# A minibinder against a Clostridium 2'-5' RNA ligase family protein

Target, a 2'-5' RNA ligase family protein from Clostridium: MYAVDLFLDEKSSEYIKSIWRELSKNKIGSGLDNVKLLEPHITLAIYDEINNLDDFINRLRDFSKGLKSMKSRFDILGSFPTTGTCLISPMITEEILSMHRDFYKVMKDYDYSAREFYKPERWNPHCSLASGLSLEELKKVLDYALNVFVPFEGAFYGIGLYDLKTDKLGKVIKSKRLF

Starting minibinder, 94 residues: SFALQFDEDDTDEEILRDLKIVLANALGASYSELSPEQKAEVRKFAEFAIANRGKIYVDYGPPKDGQLPVSPENGRIVIRNDGNRLRIELERDR

Predicted structure:
């Protein structure tokens, strides 16, 4: 499974990582702080298969050269109940939506394995605090996050491609950054 | 720069594939665009990573501004071990 991820500025990333560590310290969450090389991110796309990684990465490199920093405020704490996900979400700006559409235009030849809920018109941009939780686990994480989360102004700086491995519950257990 | 780690669950084929992609991208190219000398260096490093999976952490990054292209005459990919990590770096001729 491949994810194309948009990264946050260093200060925002360190704040989110601190939340990941506190979740693990409190024996809740999904251990995102223990997934090697995982950085806080917004996923632009997930592909179940990429049949030509060289071509994909060439297109991604070219796309990244035109990518500009985009500011947003993270002030939504929420969940995707069906995947057991606790998340924070940026304000959705026209700039972010336009960038997201442009990405899918560049990568249209790879839409055959692109997951539906990351495509234009169906995308809810988010940064995960935990994923693959049971209902009880999700309630505990939300309770914690409601007490400690402070809204922040952030910026998106970089883009990467990850080869991700998940357990049977959809928790990310290993990542390898390919771009 | 960013880092890549391999462990006992990674196959030799996966390690080779991932390093081809990552090291070619560090040179600003796809693997097929690399010279025969550059391809040989990538394969040599991949063999080292395959032999040492599960023991060391591989860390690498793209060339910095003004770095020479990787070739036998102008520089090479080198491995640095700092006790916890194995780093891939471009080392230019002096």
């Amino acid at each position: 499974m491949y994810a194309v991820d948009l990264f946050l500025d260093e200060k925002s990333s360190e704040y989110i990582k601190s939340i990941w560590r506190e979740l693990s310290k409190n024996k809740i969450g999904s251990g995102l702080d223990n997934v090697k090389l995982l950085e806080p991110h917004i996923t632009l796309a997930i592909y179940d298969e990429i049949n030509n990684l060289d071509d994909f990465i060439n297109r991604l490199r070219d796309f990244s050269k035109g990518l500009k920093s985009m500011k947003s405020r993270f002030d939504i704490l929420g969940s995707f109940p069906t995947t057991g996900t606790c998340l924070i979400s940026p304000m959705i700006t026209e700039e972010i939506l336009s960038m997201h559409r442009d990405f899918y235009k560049v990568m249209k030849d790879y839409d055959y394995s692109a997951r539906e809920f990351y495509k234009p018109e169906r995308w809810n941009p988010h940064c995960s605090l935990a994923s693959g939780l049971s209902l009880e686990e999700l309630k505990k994480v939300l309770d914690y996050a409601l007490n400690v989360f402070v809204p922040f102004e952030g910026a998106f700086y970089g883009i990467g491609l990850y080869d991700l491995k998940t357990d049977k519950l959809g928790k990310v257990i290993k990542s390898k950054r390919l771009f | 720069s960013f880092a890549l780690q391999f462990d006992e669950d990674d196959t030799d084929e996966e390690i080779l594939r991932d390093l081809k992609i990552v090291l070619a991208n560090a040179l600003g190219a796809s693997y097929s665009e690399l010279s025969p000398e550059q391809k040989a260096e990538v394969r040599k490093f991949a063999e080292f990573a395959i032999a040492n999976r599960g023991k060391i952490y591989v860390d690498y990054g793209p060339p910095k501004d003004g770095q020479l292209p990787v070739s036998p005459e102008n520089g090479r990919i080198v491995i640095r071990n700092d006790g916890n990590r194995l780093r891939i770096e471009l080392e230019r001729d002096r």

The site spanned a target helix, running through Leu53, Asp54, Ile57 and Arg61, and neighbouring strands. Target Leu53, Ile57, Leu178 and Phe179 offered a hydrophobic surface to the binder's first helix, while target Lys165, Lys174 and Lys176 paired with acidic binder residues. The binder's N-terminal loop lay against the strands and target Leu37.

Nothing here was measured in the laboratory: structures and binding effects alike were computational predictions. The starting design served as the first running best.

1. The substitution p.Glu14Asp shortened a residue in the binder's first helix that formed a salt bridge with target Lys165. Predicted binding after p.Glu14Asp was about the same, and the starting design stayed. Asp14 made no lasting contact with the target, which suggested that the bridge contributed little, as is common for ion pairs exposed to water.

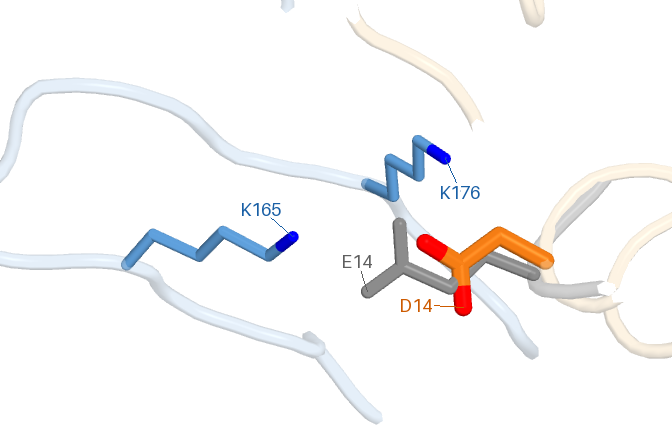
Binder p.Glu14Asp with target Lys165 and Lys176, showing the old side chain in gray, the new one in orange and target residues in blue. Only one of the repeated predictions is pictured each time, with dashes for its possible hydrogen bonds; the text counts only contacts that most of the models share.

2. In the same helix, p.Ile21Leu replaced a side chain that rested against target Leu53, Ile57 and Leu178. The prediction flagged it as probably tighter than the running best, and it was carried forward. Leu21 touched target Leu53, Asp54 and Ile57, and binder Tyr31 gained a backbone hydrogen bond to Asp54. Leucine branches farther from the backbone than isoleucine, which may have let the binder settle better against the target helix.

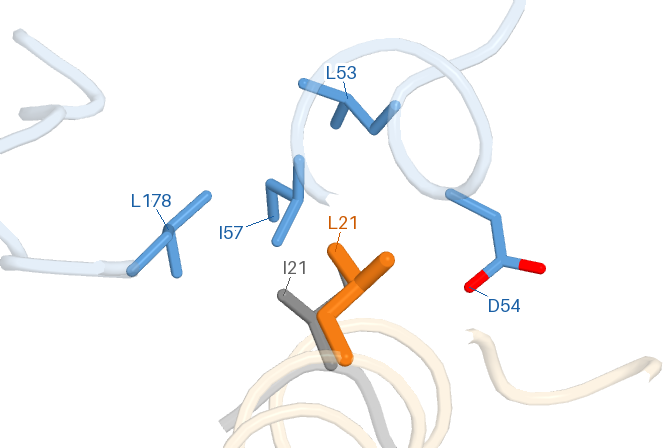
Binder p.Ile21Leu with target Leu53, Asp54, Ile57 and Leu178.

3. The mutant p.Val22Gln/p.Ser32Tyr changed a helix valine that packed against target Leu178 and a loop serine that only grazed target Asp54. Compared with the running best, this pair produced far looser predicted binding and was dropped. The binder could not be placed reliably, so there were no new contacts to read. A polar glutamine on a hydrophobic surface or a bulky tyrosine in the loop could each have been responsible.

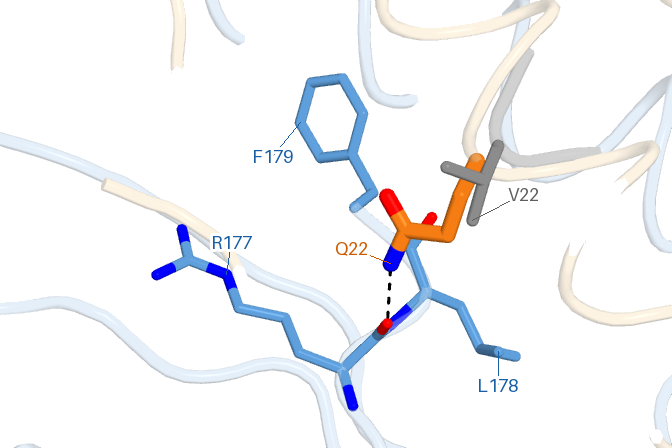
Binder p.Val22Gln with target Arg177, Leu178 and Phe179.

4. Two binder loops changed in p.Phe2Val/p.Ser30Leu. Phe2 had lain against target Arg177 and Phe179, and Ser30 had brushed target Asp54, Asn58 and Arg61. I'd call this mutant a heavy loser for predicted binding, and it was not kept. No dependable model of the complex emerged, and the two substitutions' effects could not be separated.

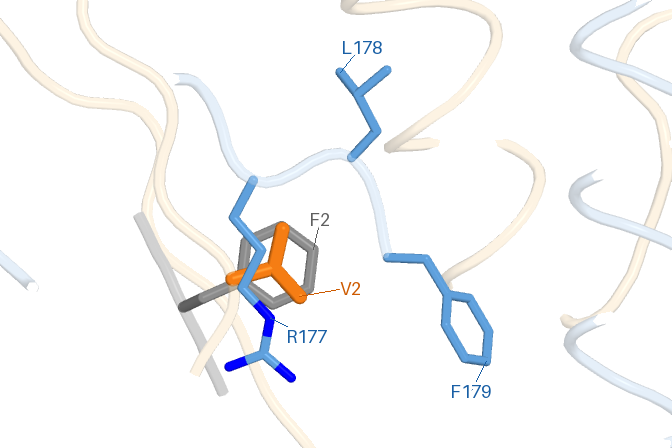
Binder p.Phe2Val with target Arg177, Leu178 and Phe179.

5. The single substitution p.Ser30Lys replaced that same serine at the edge of target Asp54, Asn58 and Arg61. When binding was computed, the result was a large gain over the running best, and Lys30 was adopted. It packed against target Asp54 and Asn58. Binder Gly28 also gained a backbone hydrogen bond to target Arg61, and binder Ser32 a hydrogen bond to target Asp54. A long, positive side chain plausibly suited this acidic stretch and helped seat the loop, although no salt bridge from Lys30 appeared.

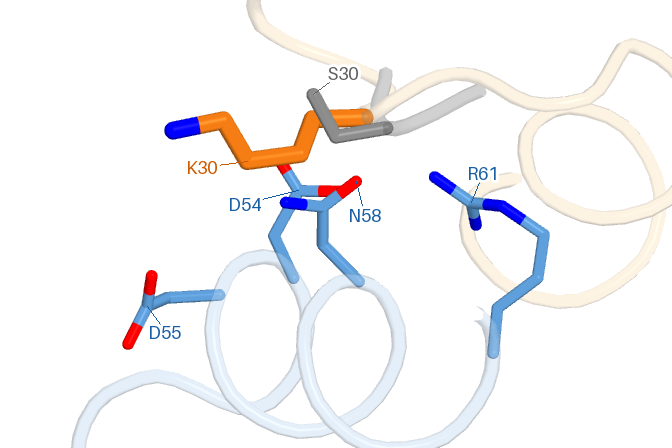
Binder p.Ser30Lys with target Asp54, Asp55, Asn58 and Arg61.

6. Next door, p.Tyr31Leu altered a binder residue whose backbone hydrogen-bonded to target Asp54. Modelled binding after this substitution was much weaker, so Tyr31 stayed. Leu31 kept the bond and added packing against Asp54, but binder Gly28 and Ser32 lost their backbone bonds to the target, and binder Lys30 came off Asp54. The tyrosine ring probably supported the loop's shape: a side chain can matter without touching the target itself.

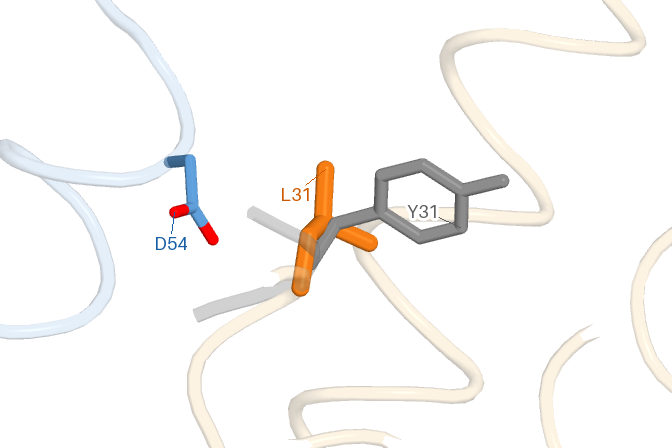
Binder p.Tyr31Leu with target Asp54.

7. The mutant p.Val22Met/p.Lys30His replaced the binder's valine on target Leu178 and its lysine on target Asp54 and Asn58. It was flagged as probably far looser than the running best and set aside. With no trustworthy placement, contacts could not explain the loss. Both Val22 replacements so far had come with a second substitution, so neither proved that valine was required.

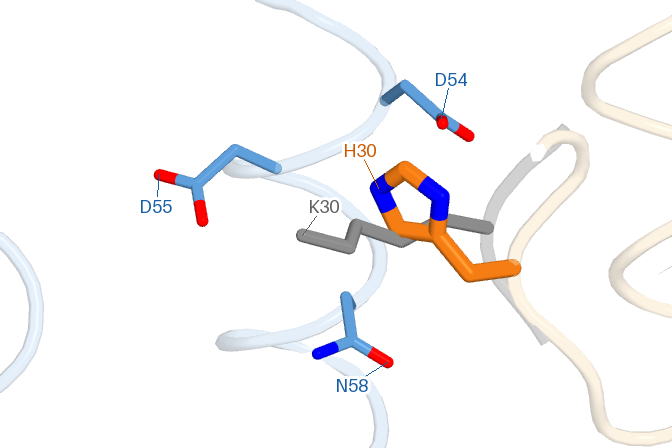
Binder p.Lys30His with target Asp54, Asp55 and Asn58.

8. With p.Lys30Tyr, an aromatic ring took the place of the lysine lying against target Asp54 and Asn58. Compared with the running best, it produced much looser computed binding and was discarded. Tyr30 kept both contacts and added packing and a hydrogen bond to target Asp55, but binder Ser32 lost both its hydrogen bonds to target Asp54. The added contacts apparently did not repay the loss of those bonds and the positive charge.

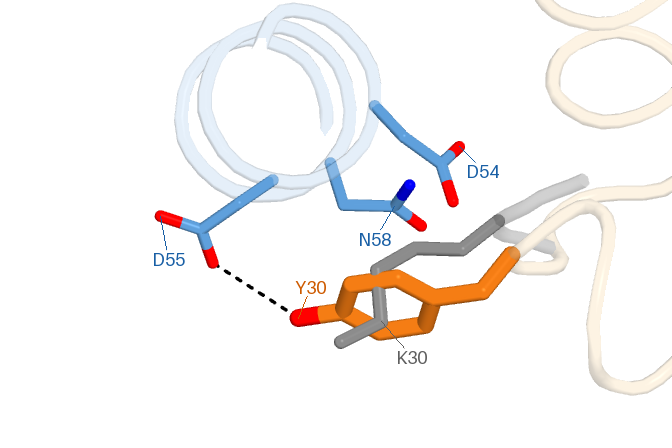
Binder p.Lys30Tyr with target Asp54, Asp55 and Asn58.

9. The substitution p.Lys30Thr put a small polar residue where the lysine met target Asp54 and Asn58. I'd call it a loser for predicted binding by a wide margin, and Lys30 remained. Thr30 touched the same two residues, yet binder Ser32 again lost both bonds to target Asp54. Since large and small neutral residues shared this defect, lysine's charge and flexible reach seemed to matter more than bulk.

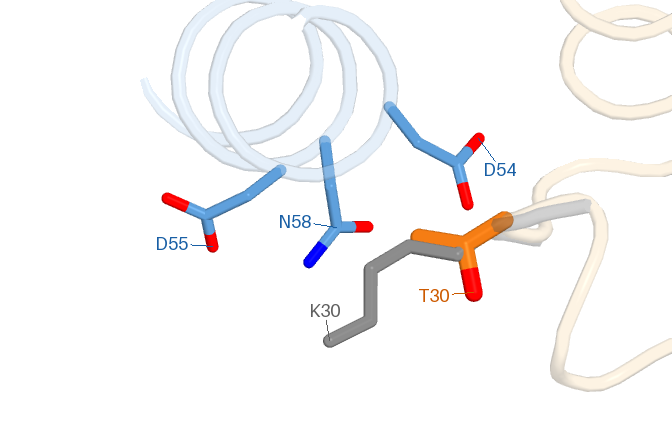
Binder p.Lys30Thr with target Asp54, Asp55 and Asn58.

10. At the binder's N-terminus, p.Phe2His/p.Leu4Pro replaced the phenylalanine on target Arg177 and Phe179 and the leucine on target Lys176. Binding was modelled, and the result was a gain, making this mutant the running best. His2 had no persistent contact, and Pro4 only skimmed target Lys36 and Leu37. However, binder Ala3 gained packing against target Lys36, and binder Gln5 hydrogen-bonded to the backbone of target Arg177. Proline restricts the backbone and may have redirected the loop, outweighing a new like-charge approach between binder Arg17 and target Lys176. This mutant alone could not assign credit to either substitution.

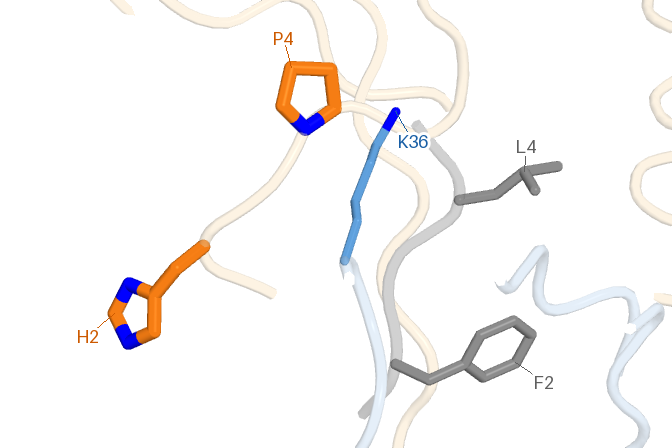
Binder p.Phe2His/p.Leu4Pro with target Lys36, the old binder superimposed on the new pose.

11. In p.Glu14Lys/p.Tyr60Phe, the binder's glutamate had been in marginal contact with target Lys165 and Lys176. Its loop tyrosine had hydrogen-bonded to the backbone of target Arg177 and packed against Arg177, Leu178 and Phe179. Expected binding after the pair was much weaker, and neither was kept. The binder shifted, with Lys14 near target Lys176 and Ala3 off target Leu37, while Phe60 lacked the hydrogen bond and the Leu178 contact. Charge repulsion and the missing hydroxyl were both plausible causes.

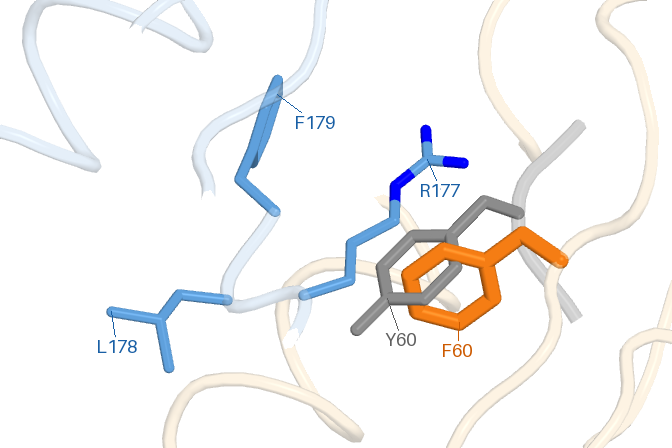
Binder p.Tyr60Phe with target Arg177, Leu178 and Phe179.

12. The mutant p.Ala3Ile/p.Pro69Met enlarged the alanine on target Lys36 and Leu37 and replaced a loop proline that had no regular target contact. It was flagged as probably looser than the running best and dropped. Neither new residue held a contact. Binder His2 reached target Arg177, but binder Gln5 and Tyr60 lost their hydrogen bonds to its backbone. Isoleucine may have been too bulky, though an indirect effect of Met69 was not excluded.

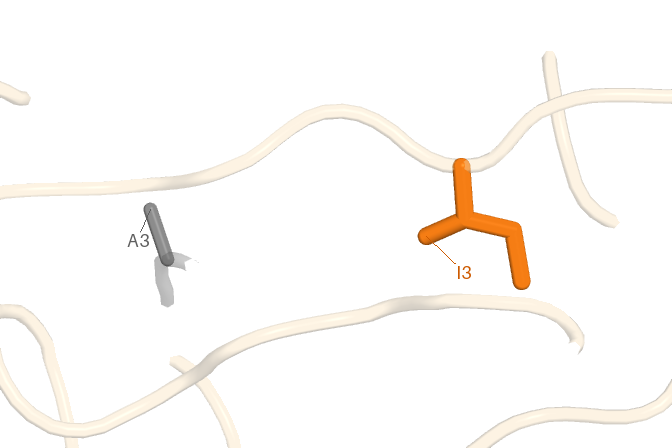
Binder p.Ala3Ile, the old binder superimposed on the new pose, with no target residue near enough to draw.

13. In p.Pro4Leu/p.Pro69Met, two binder prolines were replaced, the first lightly touching target Lys36 and Leu37 and the second lacking a stable contact. Against the running best, the pair produced looser predicted binding and was not retained. Leu4 returned to target Lys176, binder His2 bonded to target Arg177, and Met69 found no partner. Binder Ala3 lost target Lys36 and binder Gln5 lost its hydrogen bond, suggesting that the loop had slipped toward its earlier arrangement.

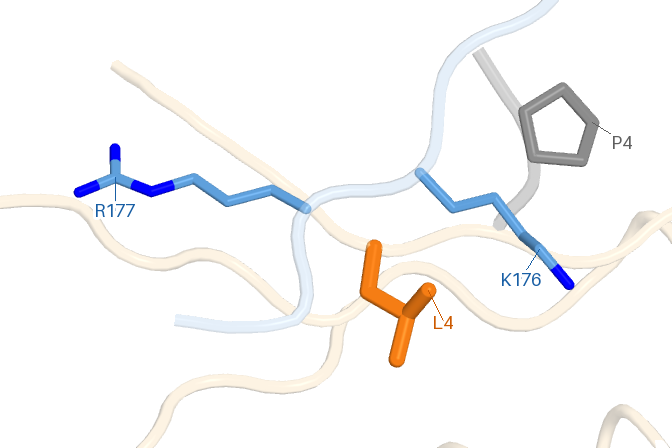
Binder p.Pro4Leu with target Lys176 and Arg177, the old binder superimposed on the new pose.

14. The mutant p.Ala3Pro/p.Asp18Leu changed the alanine on target Lys36 and Leu37 and a helix aspartate that formed a salt bridge with target Lys176 and touched Leu178. Binding was computed, and the result was a large loss relative to the running best, which stood. Pro3 kept only Lys36, and Leu18 packed against Lys176 and Leu178 without the bridge. A new salt bridge from binder Lys30 to target Asp55 did not compensate. Depriving Lys176 of an acidic partner was a likely cost, but Pro3 may have contributed.

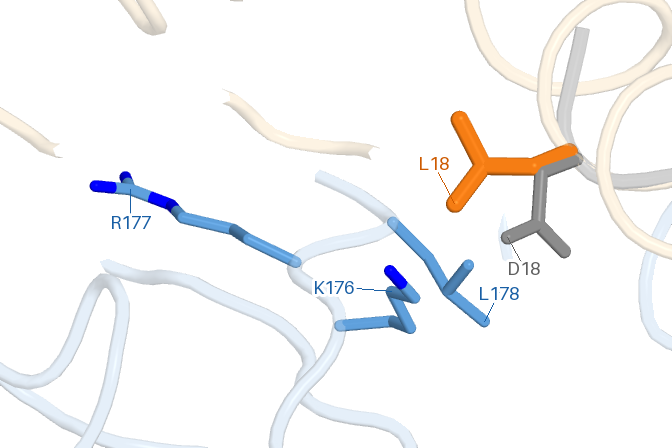
Binder p.Asp18Leu with target Lys176, Arg177 and Leu178.

15. On its own, p.Pro4Leu replaced the proline that grazed target Lys36 and Leu37. I'd call it a loser for predicted binding, and Pro4 stayed. Leu4 again met target Lys176 and binder His2 bonded to target Arg177. Meanwhile binder Ala3 left target Lys36, and Arg177 lost its bond from binder Gln5 and its packing with binder Tyr60. This isolated a benefit of proline over leucine with His2 present, probably through backbone shape.

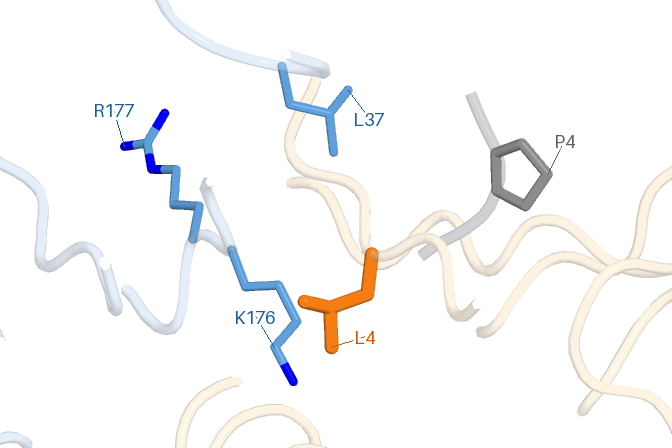
Binder p.Pro4Leu with target Leu37, Lys176 and Arg177, the old binder superimposed on the new pose.

The overall best design was mutant 10, carrying p.Phe2His/p.Leu4Pro/p.Ile21Leu/p.Ser30Lys. It was predicted to bind far better than the start, and its interface was modelled with confidence.

Final sequence: SHAPQFDEDDTDEEILRDLKLVLANALGAKYSELSPEQKAEVRKFAEFAIANRGKIYVDYGPPKDGQLPVSPENGRIVIRNDGNRLRIELERDR

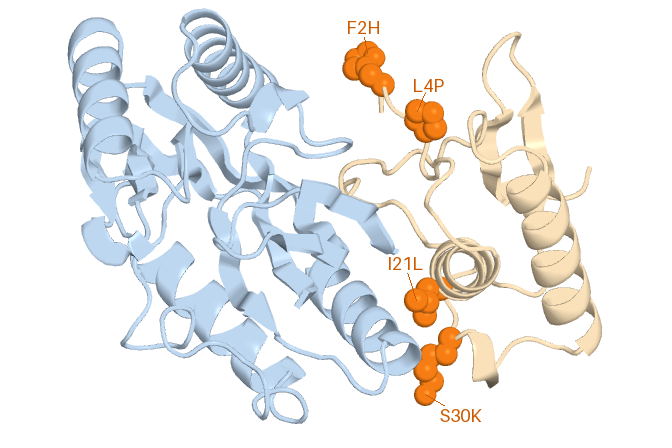
The final complex, with the target in pale blue, the binder in pale orange and side chains that differ from the start as orange spheres.

Against this target's hydrophobic surface, the predictions favored a binder helix with leucine rather than isoleucine at position 21. Binder Val22 rested on target Leu178, and binder Asn25 bonded to target Arg61. Around them, acidic binder Asp7, Asp10 and Asp18 met target Lys36, Lys174 and Lys176, binder Arg17 paired with target Asp163, and binder Gln5 and Tyr60 bonded to the backbone of target Arg177. Apart from position 21, none of these was tested alone.

In the binder's loops, the predictions favored Lys30 and Tyr31, with Ser32 bonded to target Asp54, along with Pro4 and, less certainly, a small residue at position 3. They disfavored neutral replacements for Lys30 and leucine at position 31. Paired substitutions also cautioned against enlarging Val22, placing a positive charge at position 14, or removing the Asp18 carboxylate or Tyr60 hydroxyl. Above all, they favored side chains that preserved their neighbours' hydrogen bonds over ones that merely added contacts of their own.